Mutating a minibinder against a MarR family regulator

The starting design was a 94-residue minibinder that laid its sheet and second helix against a MarR family transcriptional regulator from Alphaproteobacteria. All structures and effects on binding here are model predictions, and nothing was measured in the laboratory.

Target sequence: MAINRTYKPMLDAMGITYPQYLVLSVLGENDGATVGAIAQRLFLESSTVTPPVKRLEQAGLVTRQRSAEDERQVQVRLTDAGRALLTECDCLGQTMFARSGMTAEQLDDLNHRVQGLRAKLVE

Starting binder: GPLSLTLEELREPPPRVQILMEDEDGRVYGLAIEYHPDPDNGEDYVMLGLIFIDPDDEDNFMILGHAEFPVEDIEDPQEFAEQAAEELREILAN

The two are predicted to dock like this:
Amino acid sequence: MAINRTYKPMLDAMGITYPQYLVLSVLGENDGATVGAIAQRLFLESSTVTPPVKRLEQAGLVTRQRSAEDERQVQVRLTDAGRALLTECDCLGQTMFARSGMTAEQLDDLNHRVQGLRAKLVE
Amino acid sequence: GPLSLTLEELREPPPRVQILMEDEDGRVYGLAIEYHPDPDNGEDYVMLGLIFIDPDDEDNFMILGHAEFPVEDIEDPQEFAEQAAEELREILAN
Repeated sequence: MAINRTYKPMLDAMGITYPQYLVLSVLGENDGATVGAIAQRLFLESSTVTPPVKRLEQAGLVTRQRSAEDERQVQVRLTDAGRALLTECDCLGQTMFARSGMTAEQLDDLNHRVQGLRAKLVE
Repeated sequence: GPLSLTLEELREPPPRVQILMEDEDGRVYGLAIEYHPDPDNGEDYVMLGLIFIDPDDEDNFMILGHAEFPVEDIEDPQEFAEQAAEELREILAN
């Protein structure tokens, strides 16, 4: 979903990194998602998602909790502060998305093509 | 111009930004390279972003797409940055 992309300097002013913003965006779609589900949604490895999740918890924007159904899985949930910050980021991101002149489908295509560079640039 | 990048510069904030092209409507696209250390002694990585520059504030940009690379896989950051720029220009052209 390309519409959740946002300004990098805006994120800096709010005190979060882009990976942290991506995690919040996934939770906005699916609050209570596991770290593995977040990683899958973002096309990242779980090891890449764990540090931003820990940072968000330290900042009071999410909580981590073991699943009642499967204690091997850790669920991540937005706090009220995390949801408020995500709402503000989404509002500003919609303005920039409109200025880009791109459709959501074009942004999804661009992101998939950029992701493909993982295989090209370091072999 | 082309991004000049050493391993030491790679590890320093802020993200490295390079302008790649301007389209016929005046929209400016670039790349950003940002280092992400793992504070728990995991694998450090670099995020490569394709960006759209805010026409009203050149310090703002929207990330159009991104890819992550383990730092240990980047043997020559200058060559990495040059190859990334060429590939991203091709993506923008098609």

The binder's fourth strand ran through the interface, from the target's N-terminal loop past Met96, Phe97 and Leu107 to Tyr18 and the C-terminal helix. The binder's second helix also leaned on that helix, and its acidic side chains paired with the target's Lys8, Lys54, Arg99 and Lys120.

Each mutant was made from the baseline, the best design so far, and compared with it. Mutated residues are always the binder's, and the partners they touch are the target's.

The first mutant was Tyr45Lys/Glu68Ala/Ile91Asn. Tyr45 had rested on Thr48, Glu68 had grazed Leu44 and Arg118, and Ile91 had packed against Arg113, Val114 and Leu117. Predicted binding was unchanged. Lys45 hydrogen-bonded to Ser47 and Thr48, Ala68 stayed marginal, and Asn91 kept only the backbone hydrogen bond to Arg113. New polar contacts may have offset the lost packing.

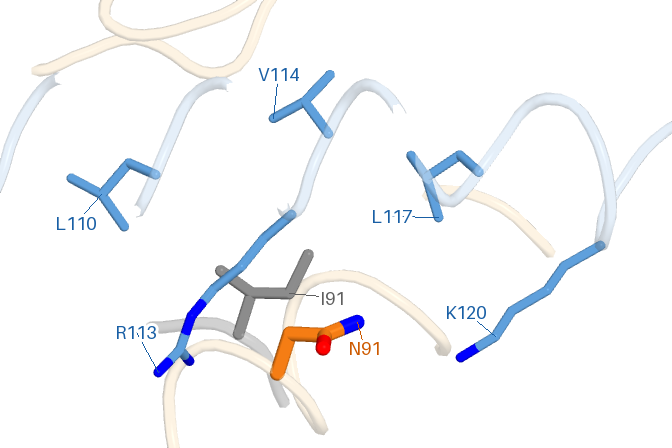
Ile91Asn near the target's Arg113, Val114 and Leu117, with the old side chain gray, the new one orange and target residues blue. In every panel, a dashed line is a polar contact in that particular model; only those that persist from model to model count as bonds in the text.

His36Tyr/Leu64Met altered a second-strand residue lying on Pro19 and a fourth-strand residue among Met102, Leu107 and Leu110. It made no real difference to predicted binding. Tyr36 also reached Thr17, while Met64 kept leucine's partners, as one might expect of a similarly sized hydrophobe.

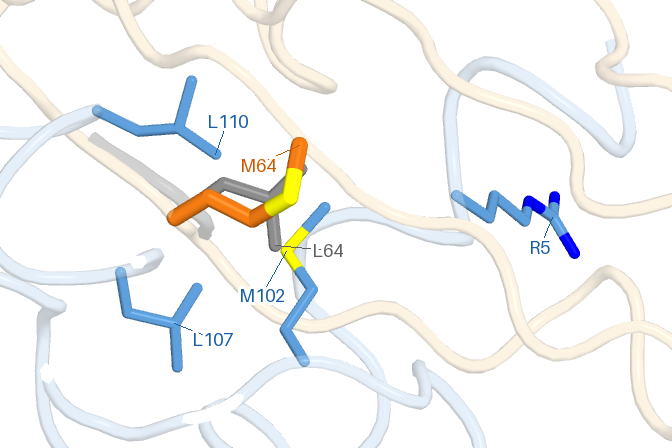
Leu64Met with the target's Met102, Leu107 and Leu110.

Phe61Tyr/His66Tyr/Phe69Leu came next, all on the fourth strand. Phe61 had paired backbones with Lys8, His66 had packed on Tyr18 and Leu22, and Phe69 had covered Leu117, Arg118, Leu121 and Val122. Predicted binding held level. Tyr61 lost the pairing and Leu69 retained only Arg118, but Tyr66 added packing on Asn111 and a hydrogen bond to the Leu42 backbone, perhaps in compensation.

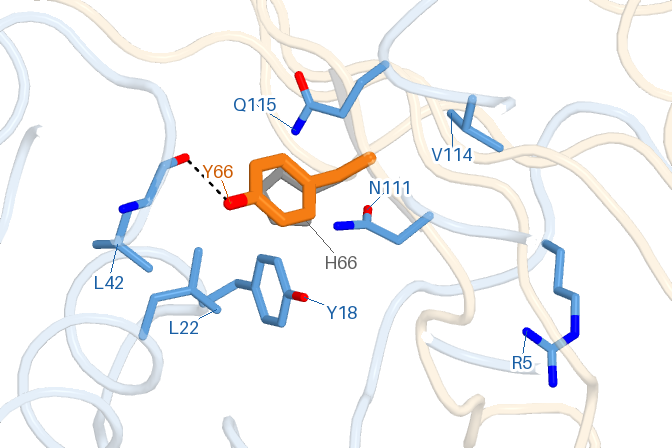
His66Tyr with the target's Tyr18, Leu22, Leu42 and Asn111.

In Val28Leu/Tyr45Ser/Asp59Asn, only Tyr45 had a firm partner, Thr48. Asp59 had brushed Pro9, and Val28 had no steady contact. Predicted binding stayed about the same. None of the new residues engaged the target consistently, suggesting that the ring on Thr48 was dispensable.

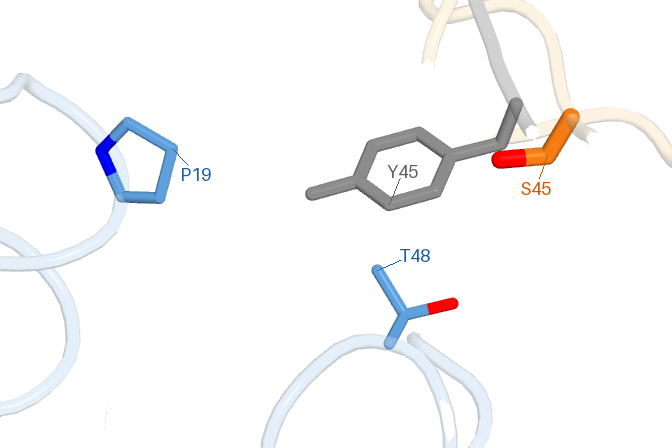
Tyr45Ser beside the target's Pro19 and Thr48.

Arg27Glu/Leu50Ile replaced an arginine hydrogen-bonded to the Ser100 backbone and a third-strand leucine on Val114. Predicted binding was reduced. Ile50 kept Val114 and added Leu110, whereas Glu27 merely skimmed Arg99. Glutamate cannot donate arginine's hydrogen bond, which makes it the likelier cause, although neither mutation was tested alone.

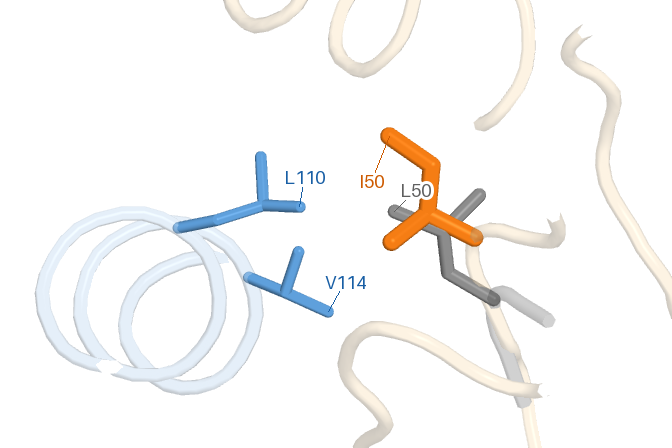
Leu50Ile with the target's Leu110 and Val114.

Asp54Asn/Leu64Met/Phe80Tyr changed the loop aspartate paired with Arg99, the leucine by Leu107 and Leu110, and a helix phenylalanine on Leu121 and Val122. Here predicted binding fell. Neutral Asn54 lost the salt bridge, and Tyr80 lost Val122. Met64 kept its contacts and had been tolerated before, so suspicion falls on the other two.

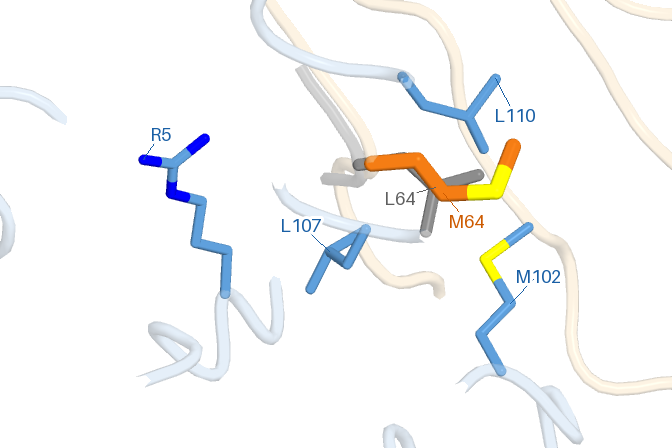
Leu64Met among the target's Arg5, Met102, Leu107 and Leu110.

Phe69Leu/Ile91Phe involved two residues on the target's C-terminal helix, Phe69 spanning Leu117 to Val122 and Ile91 covering Arg113 to Leu117. The result was reduced predicted binding. Leu69 held Arg118 and Val122, Phe91 packed only on Arg113, and neither reached Leu117. Each position had tolerated lost packing earlier, so the combined loss, or a poorly fitting ring at 91, may have been responsible.

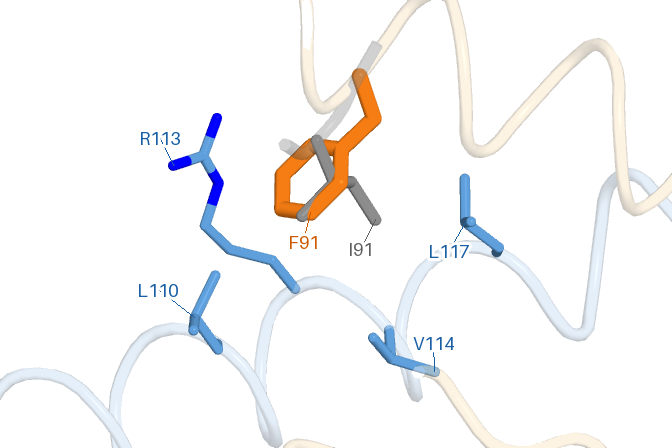
Leu64 aside, this view shows Ile91Phe with the target's Arg113, Val114 and Leu117.

With Leu64Gln/Gln83Phe, the mutations fell on the leucine among Met102, Leu107 and Leu110 and a helix glutamine at the fringe of Leu121. Predicted binding was greatly reduced. The binder shifted, Gln64 lost Met102, and Phe83 gained nothing. Since methionine had been acceptable at 64, placing a polar amide in this oily patch was probably costly.

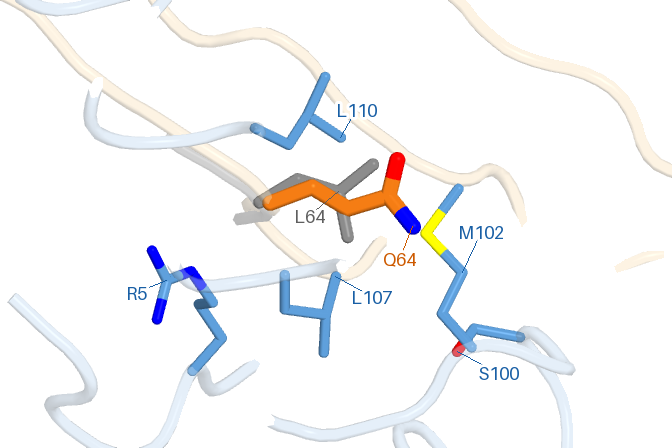
Leu64Gln with the target's Met102, Leu107 and Leu110.

Met62Gln/Glu87Asp/Ile91Tyr followed. Met62 had nestled against Arg5, Met96, Phe97 and Leu107, Glu87 had paired with Lys120, and Ile91 had lain on Val114 and Leu117. Predicted binding dropped sharply, and the model could not place the binder reliably. A polar group at 62, a shorter acid at 87 or a bulky ring at 91 could each have contributed.

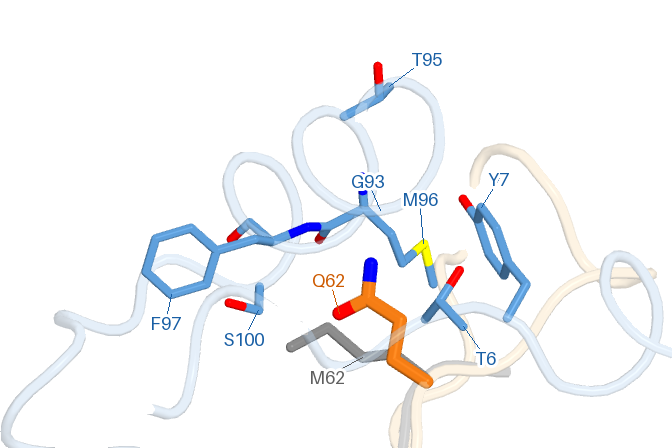
Met62Gln, overlaid on the earlier design's pose, near the target's Met96, Phe97 and Ser100.

Asp38Glu/Asn94Gln lengthened a loop residue on Pro51 and the terminal residue just within reach of Arg113. Predicted binding was essentially unchanged. Glu38 stayed on Pro51 and Gln94 hydrogen-bonded to Arg113, but such peripheral contacts seem to have counted for little.

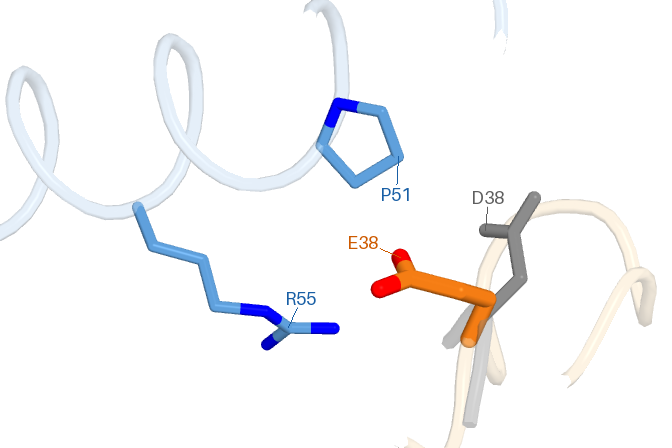
Asp38Glu beside the target's Pro51 and Arg55.

Met62Val/Phe80Met/Asn94Gln revisited the methionine by Met96, Phe97 and Leu107, the ring on Leu121 and Val122, and the terminus near Arg113. This mutant reduced predicted binding. The pose moved, the shorter Val62 no longer reached Arg5 or Leu107, and Met80 and Gln94 made only glancing contact. Lost hydrophobic packing at 62 and 80 is the plausible explanation.

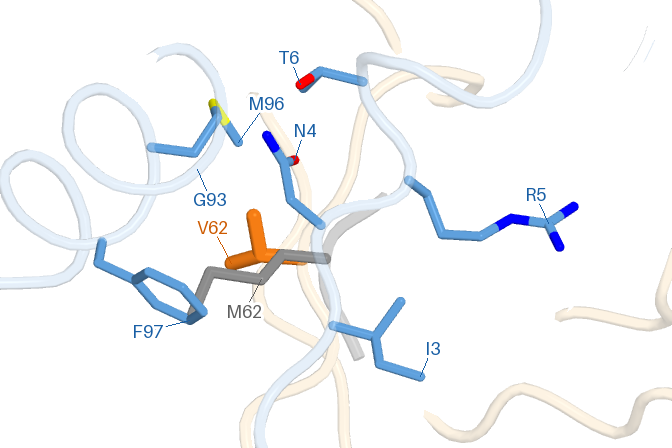
Met62Val with the target's Arg5, Met96 and Phe97.

Asn60Phe/Ala84Trp put aromatics in place of a loop asparagine on Tyr7 and Pro9 and a helix alanine close to Leu121. Predicted binding was much reduced, and no dependable complex emerged. There were no contacts to interpret, but either ring may have been too large for its site.

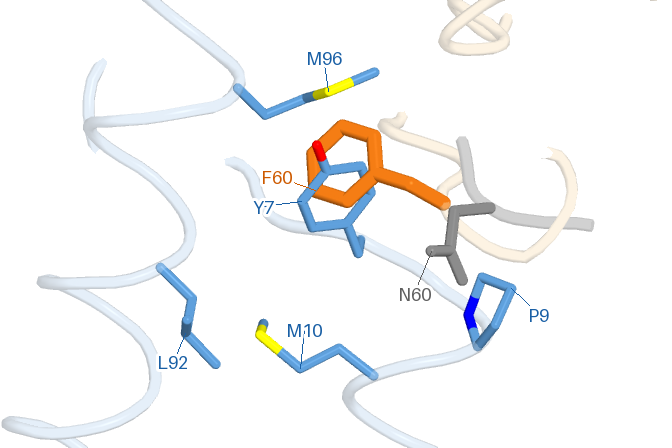
Asn60Phe, overlaid on the earlier design's pose, near the target's Tyr7, Pro9 and Met96.

In Phe61Gln/Gly65Gln, the original residues were the phenylalanine paired with Lys8 and a fourth-strand glycine lightly touching Asn111 and Val114. Predicted binding declined. Gln61 left Lys8, while Gln65 packed on Leu110, Asn111 and Val114 and hydrogen-bonded to the Leu107 backbone. The binder's Leu50 lost Val114, so the added side chain may have wedged the surfaces apart despite its own contacts.

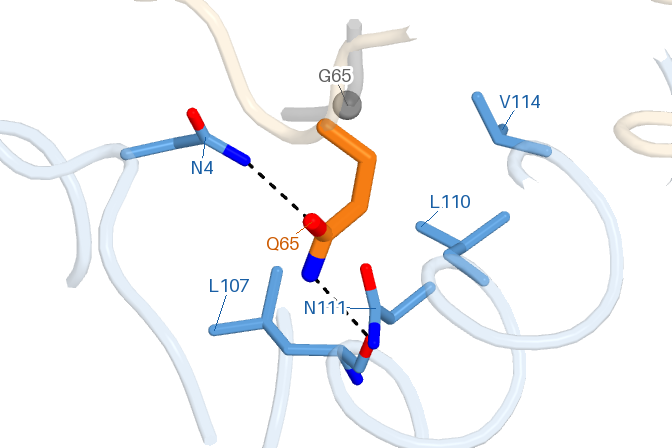
Gly65Gln with the target's Leu107, Leu110, Asn111 and Val114.

Glu34Ser/Asp54Glu/Gln83Ile altered acids paired with Lys8 and Arg99, respectively, and the glutamine near Leu121. Again the prediction was for reduced binding. Ile83 packed on Leu121 and Glu54 kept its salt bridge, but the binder shifted, Ser34 lost Lys8, and the binder's Asp56 let go of Arg99. Weaker charge pairing may explain it, though no single mutation can be blamed.

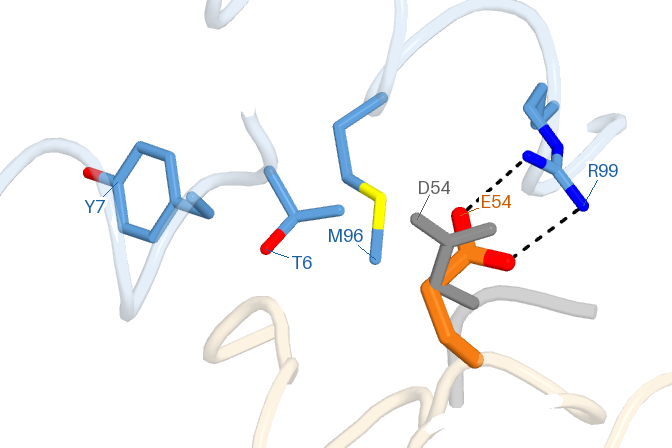
Asp54Glu beside the target's Met96 and Arg99.

His36Tyr/Glu68Phe changed the histidine on Pro19 and the fourth-strand glutamate that had only grazed Leu44 and Arg118. Predicted binding improved, and this mutant became the baseline. Phe68 packed against Tyr18, Pro19, Leu22, Leu44 and Thr48, and Tyr36 added Thr17. Tyr36 had brought no gain earlier, so the benefit probably came from the ring at 68 filling a largely hydrophobic pocket that neither glutamate nor alanine had occupied.

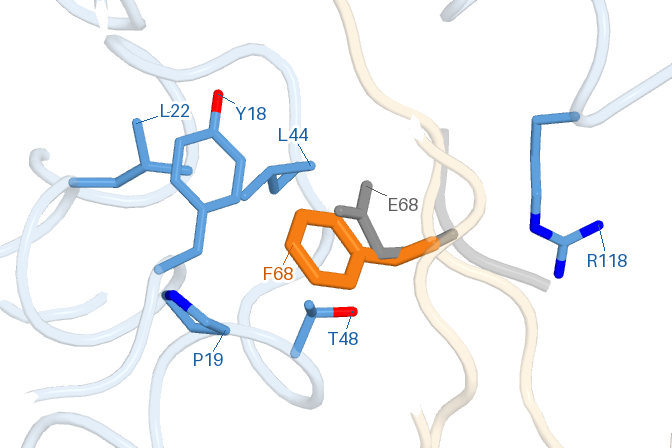
Glu68Phe with the target's Tyr18, Pro19, Leu22, Leu44 and Thr48.

Met47Val/Gly65Leu/His66Tyr was built on that design. Met47 had touched Tyr18, Gly65 had lain near Asn111 and Val114, and His66 had hydrogen-bonded to Tyr18, Asn111 and Gln115. Predicted binding fell steeply, leaving no trustworthy pose. Crowding at 65 would fit the glutamine result, although Val47 could have contributed, as could Tyr66, previously tolerated only without Phe68.

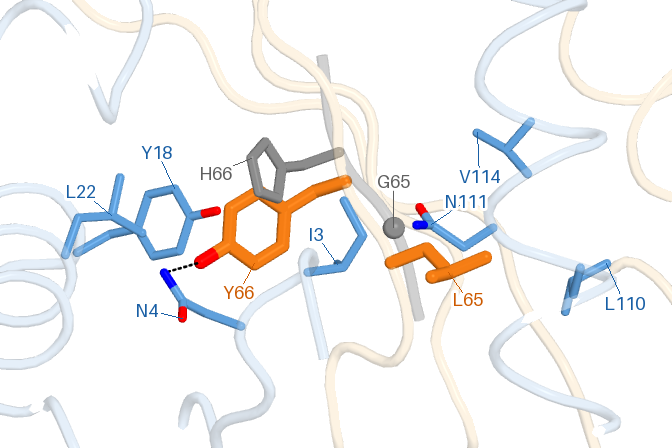
His66Tyr and Gly65Leu near the target's Tyr18, Leu22, Asn111 and Val114.

Met47Tyr/Leu88Val replaced the third-strand methionine on Tyr18 and a helix leucine on Val114 and Leu117. Predicted binding was reduced. Tyr47 still met Tyr18, but Val88 scarcely reached Leu117, so the shorter side chain probably left a gap against the target's helix.

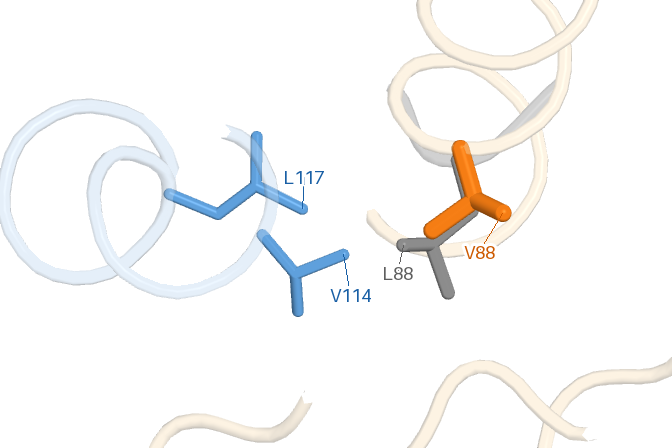
Leu88Val with the target's Val114 and Leu117.

Tyr36Phe/Met62Phe/Gln83Arg acted on residues touching Thr17 and Pro19, the Met96, Phe97 and Leu107 cluster, and the edge of Leu121, in that order. No appreciable change in binding was predicted. Phe36 kept its partners without the hydroxyl, and Phe62 held Met96 while trading the others for Thr6. Arg83 hydrogen-bonded to the Lys120 and Leu121 backbone, possibly balancing that trade.

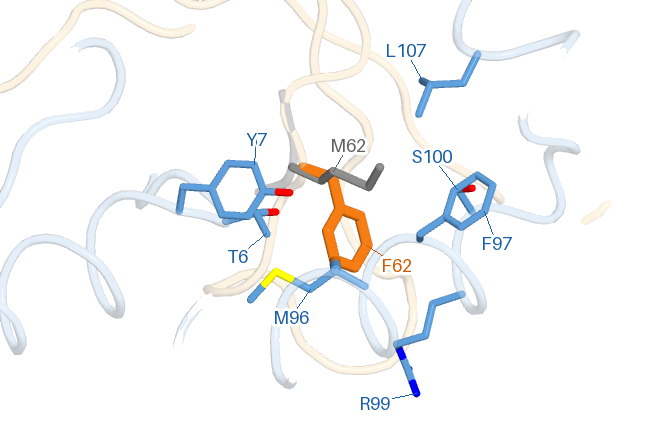
Met62Phe with the target's Thr6, Met96, Phe97 and Leu107.

In Tyr29Ile/Asp54Glu/Ile63Met, Tyr29 had rested on Met102, Asp54 had paired with Arg99, and Ile63 had packed on Tyr18 while bonding to the Thr6 backbone. Predicted binding was improved, and all three mutations were kept. Ile29 lost target contact, and Glu54 added packing to its salt bridge. Met63 bonded to the Arg5 backbone and packed on Arg5, Tyr7 and Tyr18, while the binder's Glu34, Met47 and Ile51 also engaged Tyr7. A better seated N-terminal loop of the target is a likely reason, but the mutations' shares cannot be separated.

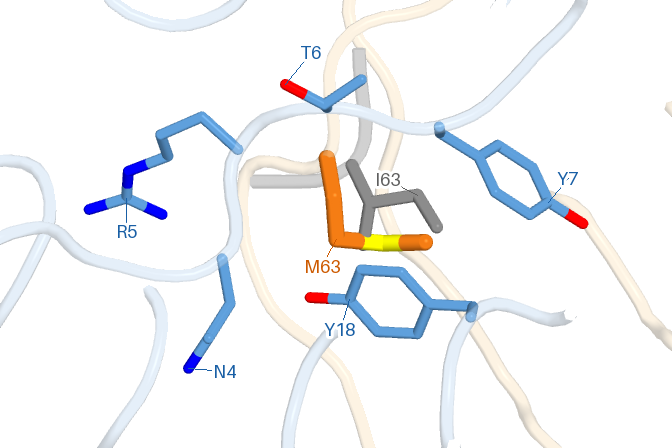
Ile63Met with the target's Arg5, Thr6, Tyr7 and Tyr18.

That mutant was the best overall, carrying Tyr29Ile/His36Tyr/Asp54Glu/Ile63Met/Glu68Phe. Its interface was modelled with confidence, and its predicted binding was greatly improved over the start.

Final binder: GPLSLTLEELREPPPRVQILMEDEDGRVIGLAIEYYPDPDNGEDYVMLGLIFIEPDDEDNFMMLGHAFFPVEDIEDPQEFAEQAAEELREILAN

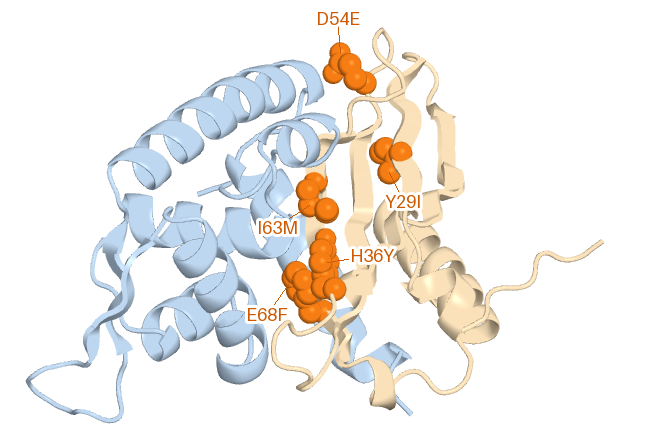
The final complex, with the target pale blue, the binder pale orange and side chains that differ from the start as orange spheres.

For this target, the predictions favor a binder whose fourth strand carries the interface. That means an aromatic at 68 for the pocket between the target's Pro19, Leu22 and Leu44, sizeable hydrophobes at 62 and 64, and glycine at 65. Methionine at 63 appears to suit the target's N-terminal loop, where the binder also makes backbone hydrogen bonds. Along the target's C-terminal helix, the favored designs kept the binder's Phe80 and Leu88, and around the rim they kept Arg27 by the target's Ser100 and acids facing its Lys8 and Arg99.

Binder positions 38, 45 and 94 looked forgiving. The changes to avoid, each inferred from combined mutations, are polar residues at 62 or 64, shorter hydrophobes at 62 or 88, a side chain at 65, large rings at 60, 84 or 91, and loss of the charge at 54.